Side-chain swaps in a minibinder against an MqsA family antitoxin

The target was a type II toxin-antitoxin system antitoxin of the MqsA family, from Bacillales: MMALTKVKYCDGCQKDVEAVIVERPATYTFKGETFELIERVLQCPYCREDLYDELLDSETMRILTKLYEERVGLSLEEIKSIRGQYGLSMDLFSRILGWSKATIARYETGKYIPDNSHMQVLKKLKEKPETIDEYFKLNMHKFNEKEKRKILVKLNSYDQNIVEKKSSKVNEYKL

The starting binder, 64 residues long: QPPIMTLKELLMRSVERFKKDKERKGKLSPELRAKIKALMKKIENDDGDLSLFFEFIDLQEFAR

Structure prediction before any mutation:
Amino acid sequence: MMALTKVKYCDGCQKDVEAVIVERPATYTFKGETFELIERVLQCPYCREDLYDELLDSETMRILTKLYEERVGLSLEEIKSIRGQYGLSMDLFSRILGWSKATIARYETGKYIPDNSHMQVLKKLKEKPETIDEYFKLNMHKFNEKEKRKILVKLNSYDQNIVEKKSSKVNEYKL
Amino acid sequence: QPPIMTLKELLMRSVERFKKDKERKGKLSPELRAKIKALMKKIENDDGDLSLFFEFIDLQEFAR
Repeated sequence: MMALTKVKYCDGCQKDVEAVIVERPATYTFKGETFELIERVLQCPYCREDLYDELLDSETMRILTKLYEERVGLSLEEIKSIRGQYGLSMDLFSRILGWSKATIARYETGKYIPDNSHMQVLKKLKEKPETIDEYFKLNMHKFNEKEKRKILVKLNSYDQNIVEKKSSKVNEYKL
Repeated sequence: QPPIMTLKELLMRSVERFKKDKERKGKLSPELRAKIKALMKKIENDDGDLSLFFEFIDLQEFAR
């Protein structure tokens, strides 16, 4: 059983009150998008001001995060799959894209939403995986020779898997 | 008709009320005050970055 916060200090009334949880419709704008949701807020029963509640405030933010990811973002699983299709480490993947080496690791925790520019790069790689070759060419000077060879092996292996999958698909079609 | 709010306004309101709660309870150390101020400045400068919500969660855990 989780204890609900029944007694809260209301700054407007300058006293402790038995705060009430209220469900209400809300509309939030975020990154050029508008989201409608039902939120739960803690409210003073006398002055009806919203009161801080760590759990309820976090609930609204988690709903907004999910709505954003569903409408305009990539799911966490999709982000992991985009890197995973190449067999690249998080460090090499980030650096190929011209990002700091910890960037994709942060996104893969699920705690950080890619900014718009990074989101568009990830979406492009999802749609056209071969685009990564253009990023590697652009950023190749940032790698030593050992790293370049490792990356080329991974990218060549990816290209071979695409060709083999297409051939396998044709053979499987002939039931 | 509920008013339309920005994510910035929502987050700033929550951080400000968190600060007041800690201050009233005598738990607003100089270090915590500095961290809150830095977070509020990031919120003012970054339109709609949900990662700042997770920074606020980390700050709340720090302040426990």

The target's site comprised a strand (Thr27 to Phe30), a loop (Asp50 to Tyr52) and a helical face (Glu54 to Tyr68), with patches around Tyr9 and Tyr112. The binder met it through its N-terminal tail and its first and third helices. Every structure and outcome here was computed, and none was measured. Each round changed the incumbent, the best design so far.

Round 1 made the swap F56D in the binder's third helix, where Phe56 lay against the target's Tyr52. With F56D, the binder was predicted to bind far less avidly. No reliable pose emerged, so the new contacts were unknown. Putting a charge in place of a hydrophobic ring may have disturbed the interface or the binder's fold.

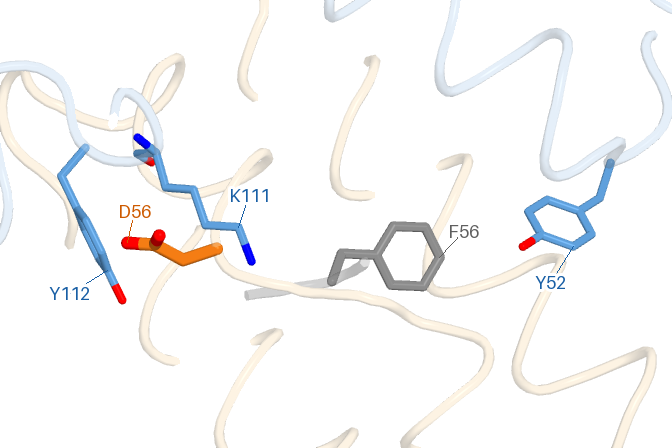
F56D laid onto the earlier design's pose near the target's Tyr52, Lys111 and Tyr112, with the old side chain gray, the new one orange and target residues blue. These views use one predicted model apiece and draw its polar contacts as dashes; the discussion ignores those that don't recur across predictions.

Round 2 combined L7I and G48A. Leu7, in the first helix, made a backbone hydrogen bond with the target's Thr29 and touched its Phe30 and Met61; loop residue Gly48 grazed its Phe30 and Lys31. The variant was expected to bind more strongly and became the incumbent. Ile7 kept the bond and the target's Phe30 but traded its Met61 for Leu64, while Ala48 added no contact. Either a better fit or a stiffer loop could have helped.

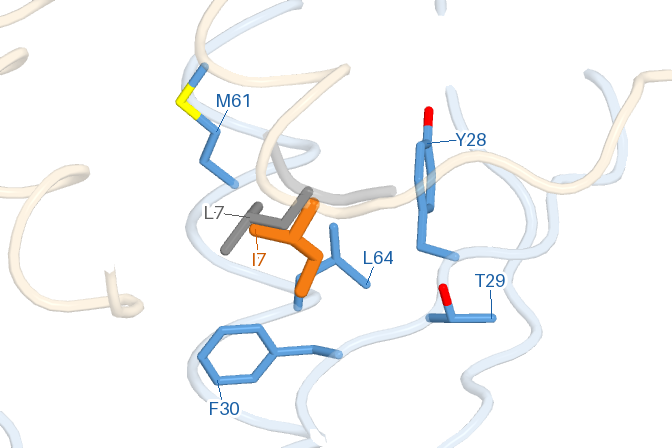
L7I with the target's Tyr28, Thr29, Phe30, Met61 and Leu64.

Round 3 tried L50F and F53Y in the third helix. Leu50 sat against the target's Phe30, Tyr68 and Ile113, and Phe53 against its Met61. Modeling suggested that the binder lost affinity. Phe50 reached further along the target's helix and Tyr53 hydrogen-bonded to the backbone of its Ser58, but the binder's Leu11 and Phe54 lost contacts. The added bulk perhaps displaced these neighbors.

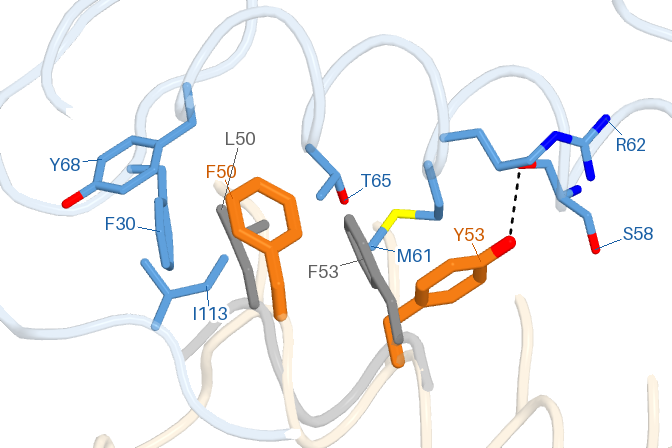
L50F and F53Y among the target's Phe30, Ser58, Met61, Arg62, Thr65, Tyr68 and Ile113.

Round 4 introduced R17W in the first helix. Arg17 formed a salt bridge with the target's Asp57, hydrogen-bonded to its Asp50 backbone and leaned on its Tyr52. Predicted affinity was compromised. Trp17 touched the target's Lys8 and Tyr52 but lost both polar links, suggesting that this acidic patch preferred a positive partner.

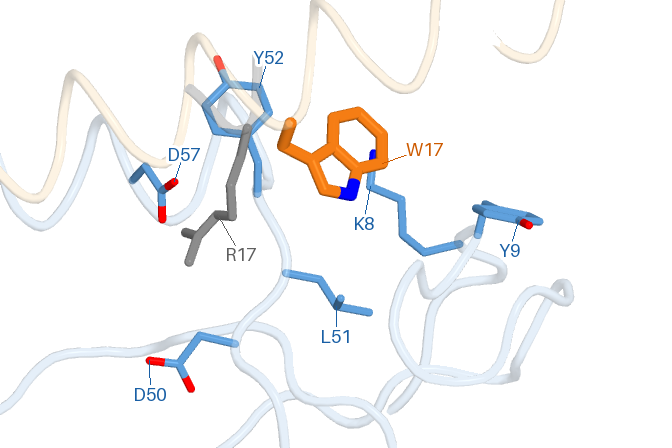
R17W with the target's Lys8, Tyr9, Asp50, Leu51, Tyr52 and Asp57.

Round 5 tested F18I, where the binder's Phe18 rested on the target's Tyr52. The swap yielded a looser binder in the model. Ile18 still reached that tyrosine, but the binder's Ser14 lost its hydrogen bond to the target's Asp57. A branched side chain probably matched the tyrosine less well than a flat, nonpolar ring.

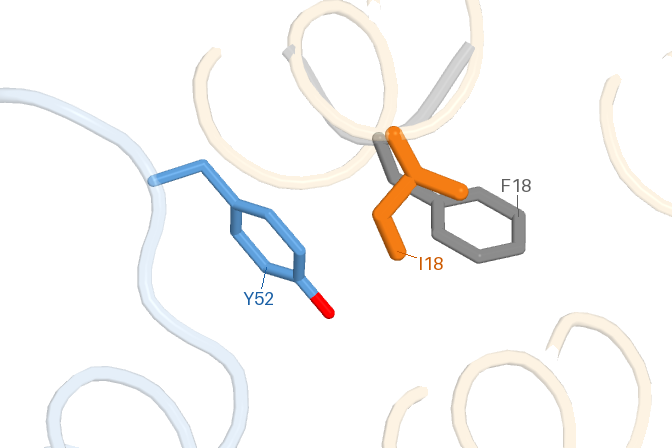
F18I beside the target's Tyr52.

Round 6 made R24H, where the binder's Arg24 touched the target's Tyr9. Taken on its own, the swap was predicted to favor binding, and it was carried forward. His24 kept that contact, and the binder's Arg17 gained a salt bridge to the target's Asp50 and contact with its Leu51. The smaller side chain may have let the first helix settle differently.

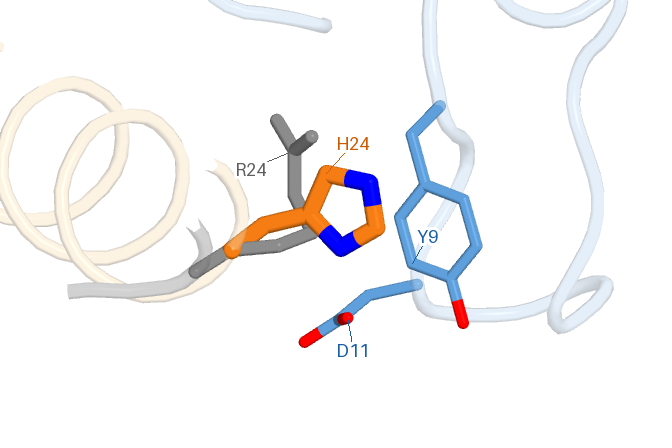
R24H near the target's Tyr9 and Asp11.

Round 7 paired R17E with F53I. Arg17 bridged the target's Asp50 and Asp57, and Phe53 lay on its Met61 and Arg62. With both swaps, the binder was expected to bind less avidly. Glu17 kept only the target's Tyr52, and Ile53 touched its Met61 and Thr65. An acid facing two aspartates was a likely liability, though the swaps were not separated.

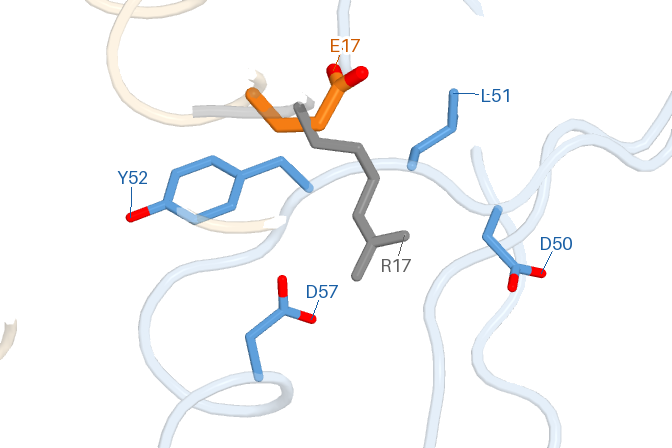
R17E with the target's Asp50, Leu51, Tyr52 and Asp57.

Round 8 combined I7K and F53L. Ile7 touched the target's Phe30 and Leu64, and Phe53 its Met61 and Arg62. The computed result was weaker binding than the incumbent's. Lys7 lay among the target's Phe30, Met61 and Leu64, while Leu53 kept only its Met61. A charge in nonpolar surroundings or the missing ring could have been responsible.

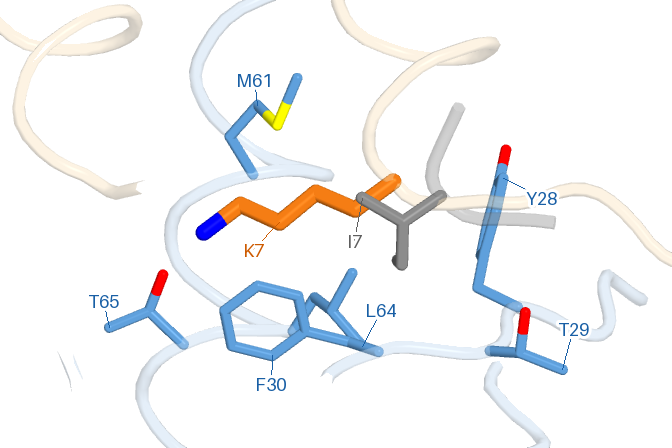
I7K with the target's Tyr28, Thr29, Phe30, Met61, Leu64 and Thr65.

Round 9 tried H24F with F53Y. His24 touched the target's Tyr9, and Phe53 its Met61 and Arg62. Modeling suggested a loss of affinity. Phe24 kept the same partner, while Tyr53 shifted from the target's Arg62 to its Ser58. The binder's Phe56 left the target's Met61, hinting at poorer seating of the third helix.

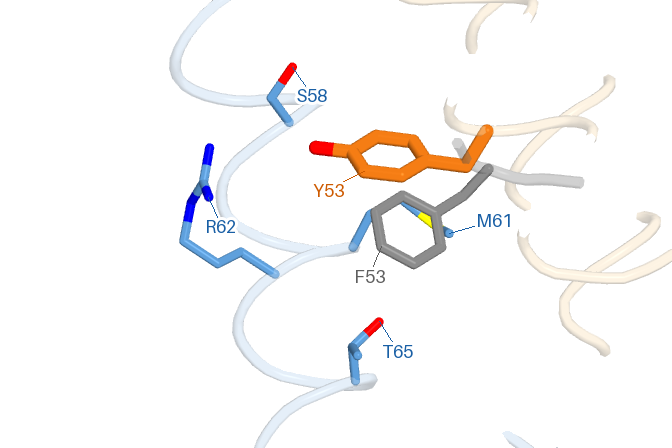
F53Y with the target's Ser58, Met61, Arg62 and Thr65.

Round 10 made D21Y and D49E. Asp21, in the first helix, touched the target's Tyr52, and loop residue Asp49 its Phe30. Expected affinity fell. Tyr21 kept its partner, whereas Glu49 only brushed the target's Phe30. These small contact changes did not clearly explain the result.

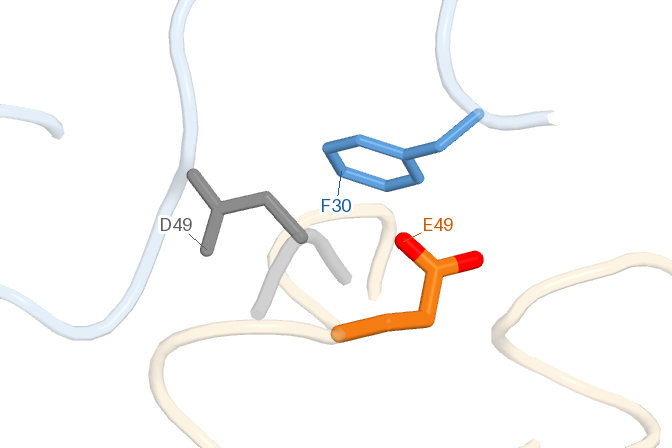
D49E near the target's Phe30, with the old binder laid onto the new pose.

Round 11 paired D58E with R64K. Asp58, in the third helix, scarcely reached the target's Lys111, and C-terminal Arg64 formed a salt bridge with its Glu54. The pair yielded a binder predicted to be about equivalent to the incumbent, which stayed. Glu58 now bridged to the target's Lys111 and Lys64 kept the existing bridge. The binder's Glu61 also approached the target's Glu54, perhaps offsetting any gain.

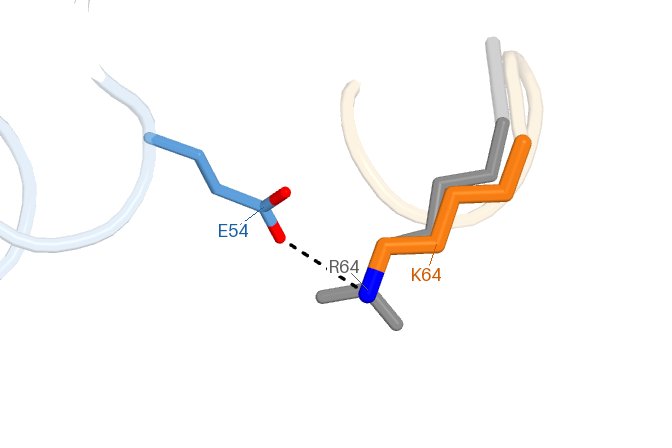
R64K beside the target's Glu54.

Round 12 combined I7Y and F56V. Ile7 touched the target's Phe30 and Leu64, and Phe56 now lay on its Met61. Together, the swaps appeared to disfavor binding in the model. Tyr7 added contact with the target's Met61, but Val56 had no stable partner. Crowding at binder position 7 or a gap at 56 were both plausible.

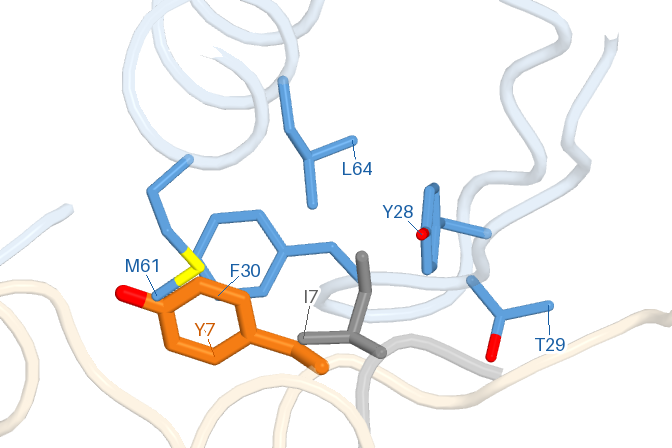
I7Y with the target's Tyr28, Thr29, Phe30, Met61 and Leu64.

Round 13 tested A48Q and F53K. Ala48 grazed the target's Phe30, and Phe53 covered its Met61 and Arg62. With these swaps, the binder was predicted to bind less avidly. Gln48 hydrogen-bonded to the target's Lys31 backbone, while Lys53 kept only its Met61. Lysine probably suited a spot between methionine and arginine poorly.

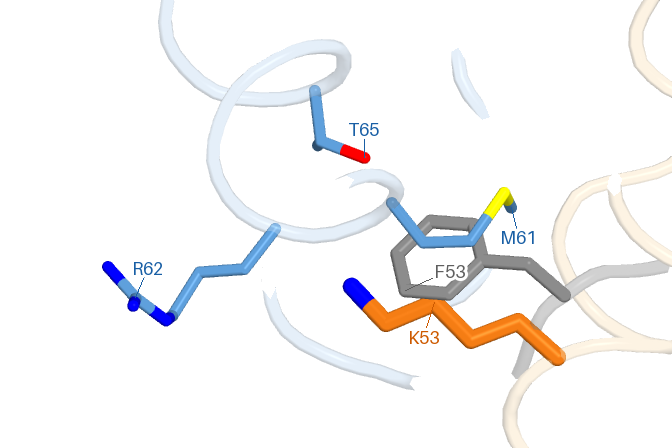
F53K with the target's Met61, Arg62 and Thr65.

Round 14 made F18Y and D58Q. Phe18 rested on the target's Tyr52, and Asp58 was at the fringe of its Lys111. The variant was expected to show weaker binding. Both new residues kept those contacts, although the binder's Leu10 left the target's Thr60. The contacts offered no clear cause.

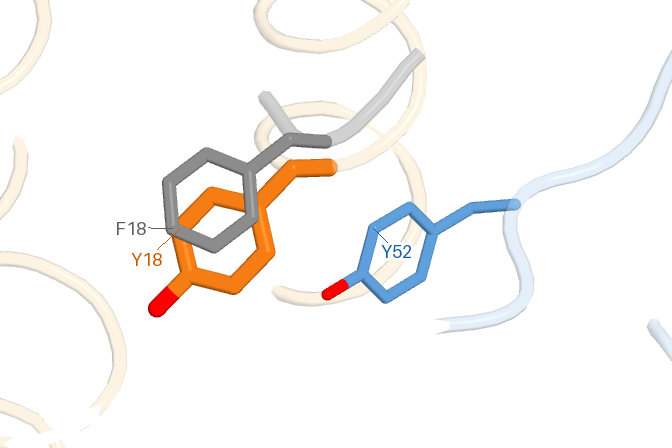
F18Y beside the target's Tyr52.

Round 15 paired P3V with I57M. Pro3, in the tail, skimmed the target's Thr27, and Ile57, in the third helix, skimmed its Ser58 and Arg62. Modeling suggested that the binder gained affinity, and both swaps were kept. Val3 remained peripheral, but Met57 settled against the target's Ser58, Met61 and Arg62. Methionine's flexible reach was a plausible reason, though it was not tested alone.

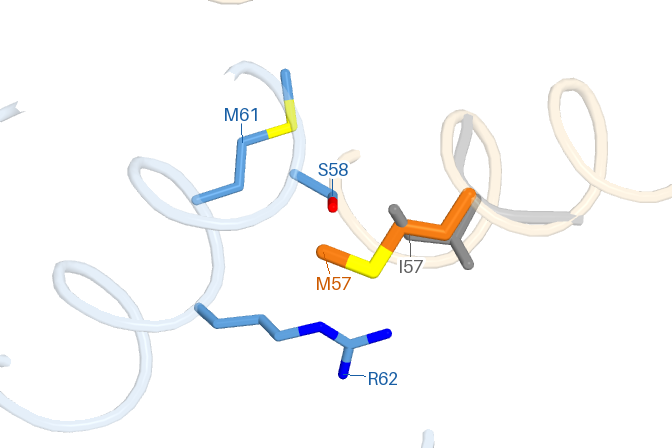
I57M with the target's Ser58, Met61 and Arg62.

Round 16 combined D49E and S51F. Asp49 grazed the target's Phe30 and Ile113, and Ser51, in the third helix, its Tyr112. Predicted affinity was severely compromised. Glu49 stayed marginal, while Phe51 met the target's Lys111 and Tyr112. The binder's tail gained contacts, but its Leu10 and Gln60 lost some, suggesting an unfavorable shift in pose.

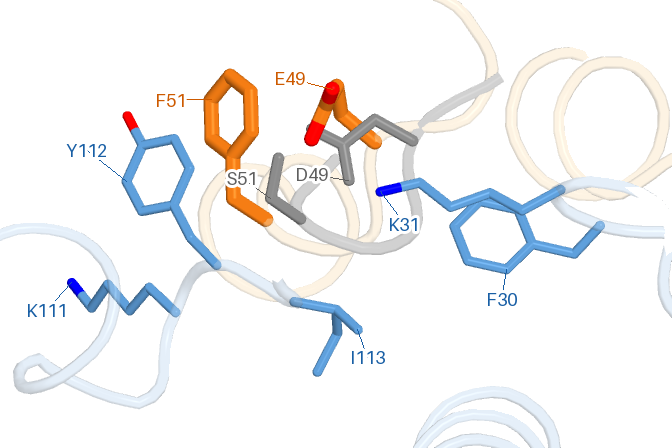
D49E and S51F with the target's Phe30, Lys31, Lys111, Tyr112 and Ile113.

Round 17 tried I7F and F18Y. Ile7 bonded to the target's Thr29 backbone and touched its Phe30, and Phe18 lay on its Tyr52. The pair yielded a much looser binder in the model. Tyr18 kept its partner and Phe7 spread onto the target's Met61 and Leu64, while the binder's Leu50 lost the target's Phe30 and Tyr68. The new ring at position 7 may have crowded it out.

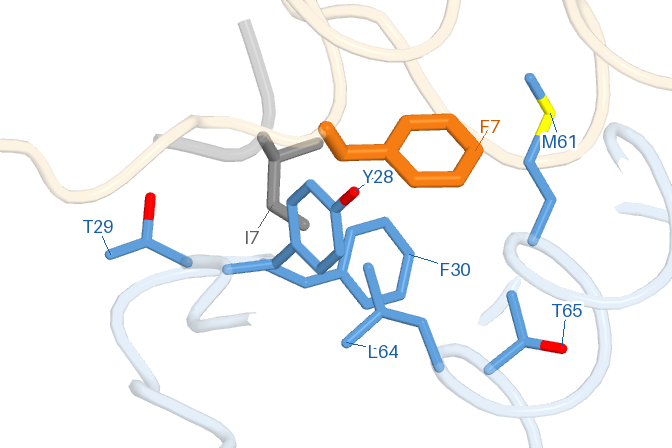
I7F with the target's Tyr28, Thr29, Phe30, Met61, Leu64 and Thr65.

Round 18 made S51F alone, where Ser51 grazed the target's Tyr112. Taken on its own, the swap was predicted to disfavor binding, though less than with D49E. Phe51 merely brushed the target's Leu76, and the binder's Leu10, Asp21 and Phe54 lost contacts. As in round 16, the bulky ring seemed to disturb distant packing.

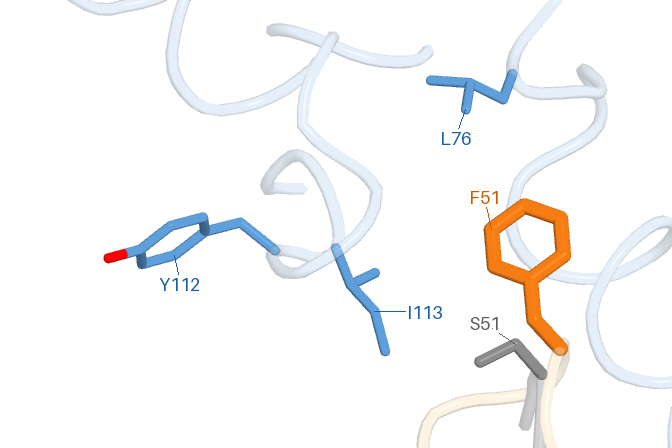
S51F with the target's Leu76, Tyr112 and Ile113.

Round 19 paired M5N with D21M. Met5, in the tail, made backbone hydrogen bonds with the target's Thr27 and Thr29 and touched its Tyr28; Asp21 formed a salt bridge with its Lys8 and touched its Tyr52. With both swaps, the binder was expected to bind far less avidly. Asn5 kept those contacts and added a hydrogen bond, but Met21 lost the bridge, and the binder's Arg17 let go of the target's Asp57. Lost charge pairing, or a polar residue against the target's Tyr28, may have contributed.

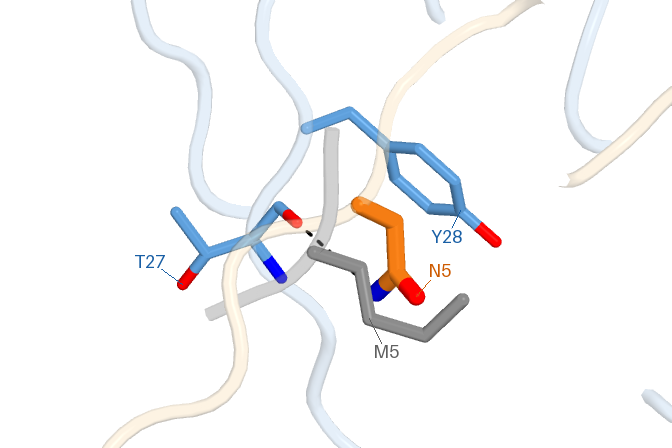
M5N with the target's Thr27 and Tyr28.

The best design came from round 15, carried P3V, L7I, R24H, G48A and I57M, and was predicted with a confident interface and far better binding than the start: QPVIMTIKELLMRSVERFKKDKEHKGKLSPELRAKIKALMKKIENDDADLSLFFEFMDLQEFAR

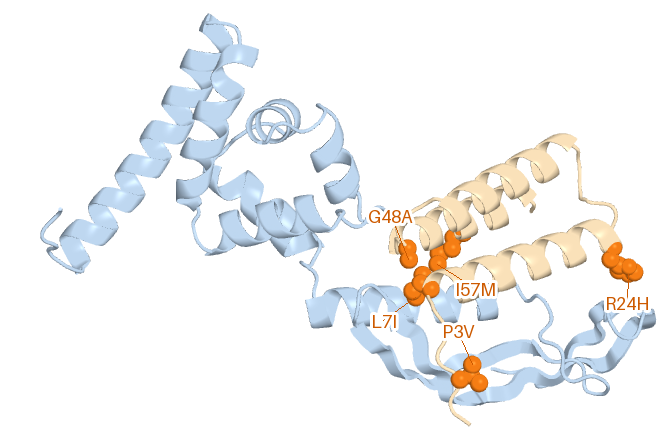
The final complex, with the target pale blue, the binder pale orange and side chains that differ from the start as orange spheres.

The predictions favored a binder whose Met5 and Ile7 paired backbones with the target's Thr27 and Thr29, and whose nonpolar side chains covered the surface from its Phe30 to its Met61 and Tyr68. That meant isoleucine at binder position 7, leucine at 10, 11 and 50, phenylalanine at 53, 54 and 56, and methionine at 57, although most were never tested singly. Around the target's Tyr52, they favored the binder's Phe18, Arg17 facing the target's Asp50 and Asp57, and Asp21 facing its Lys8. Histidine suited binder position 24, and either arginine or lysine at 64 bridged to the target's Glu54.

The predictions argued against losing the binder's Arg17 or Phe18, an acid at 56 and bulk at 51. Less directly, they argued against a ring or charge at binder position 7 and against replacing Phe53. Extra contacts at one position often came with losses elsewhere and weaker predicted binding.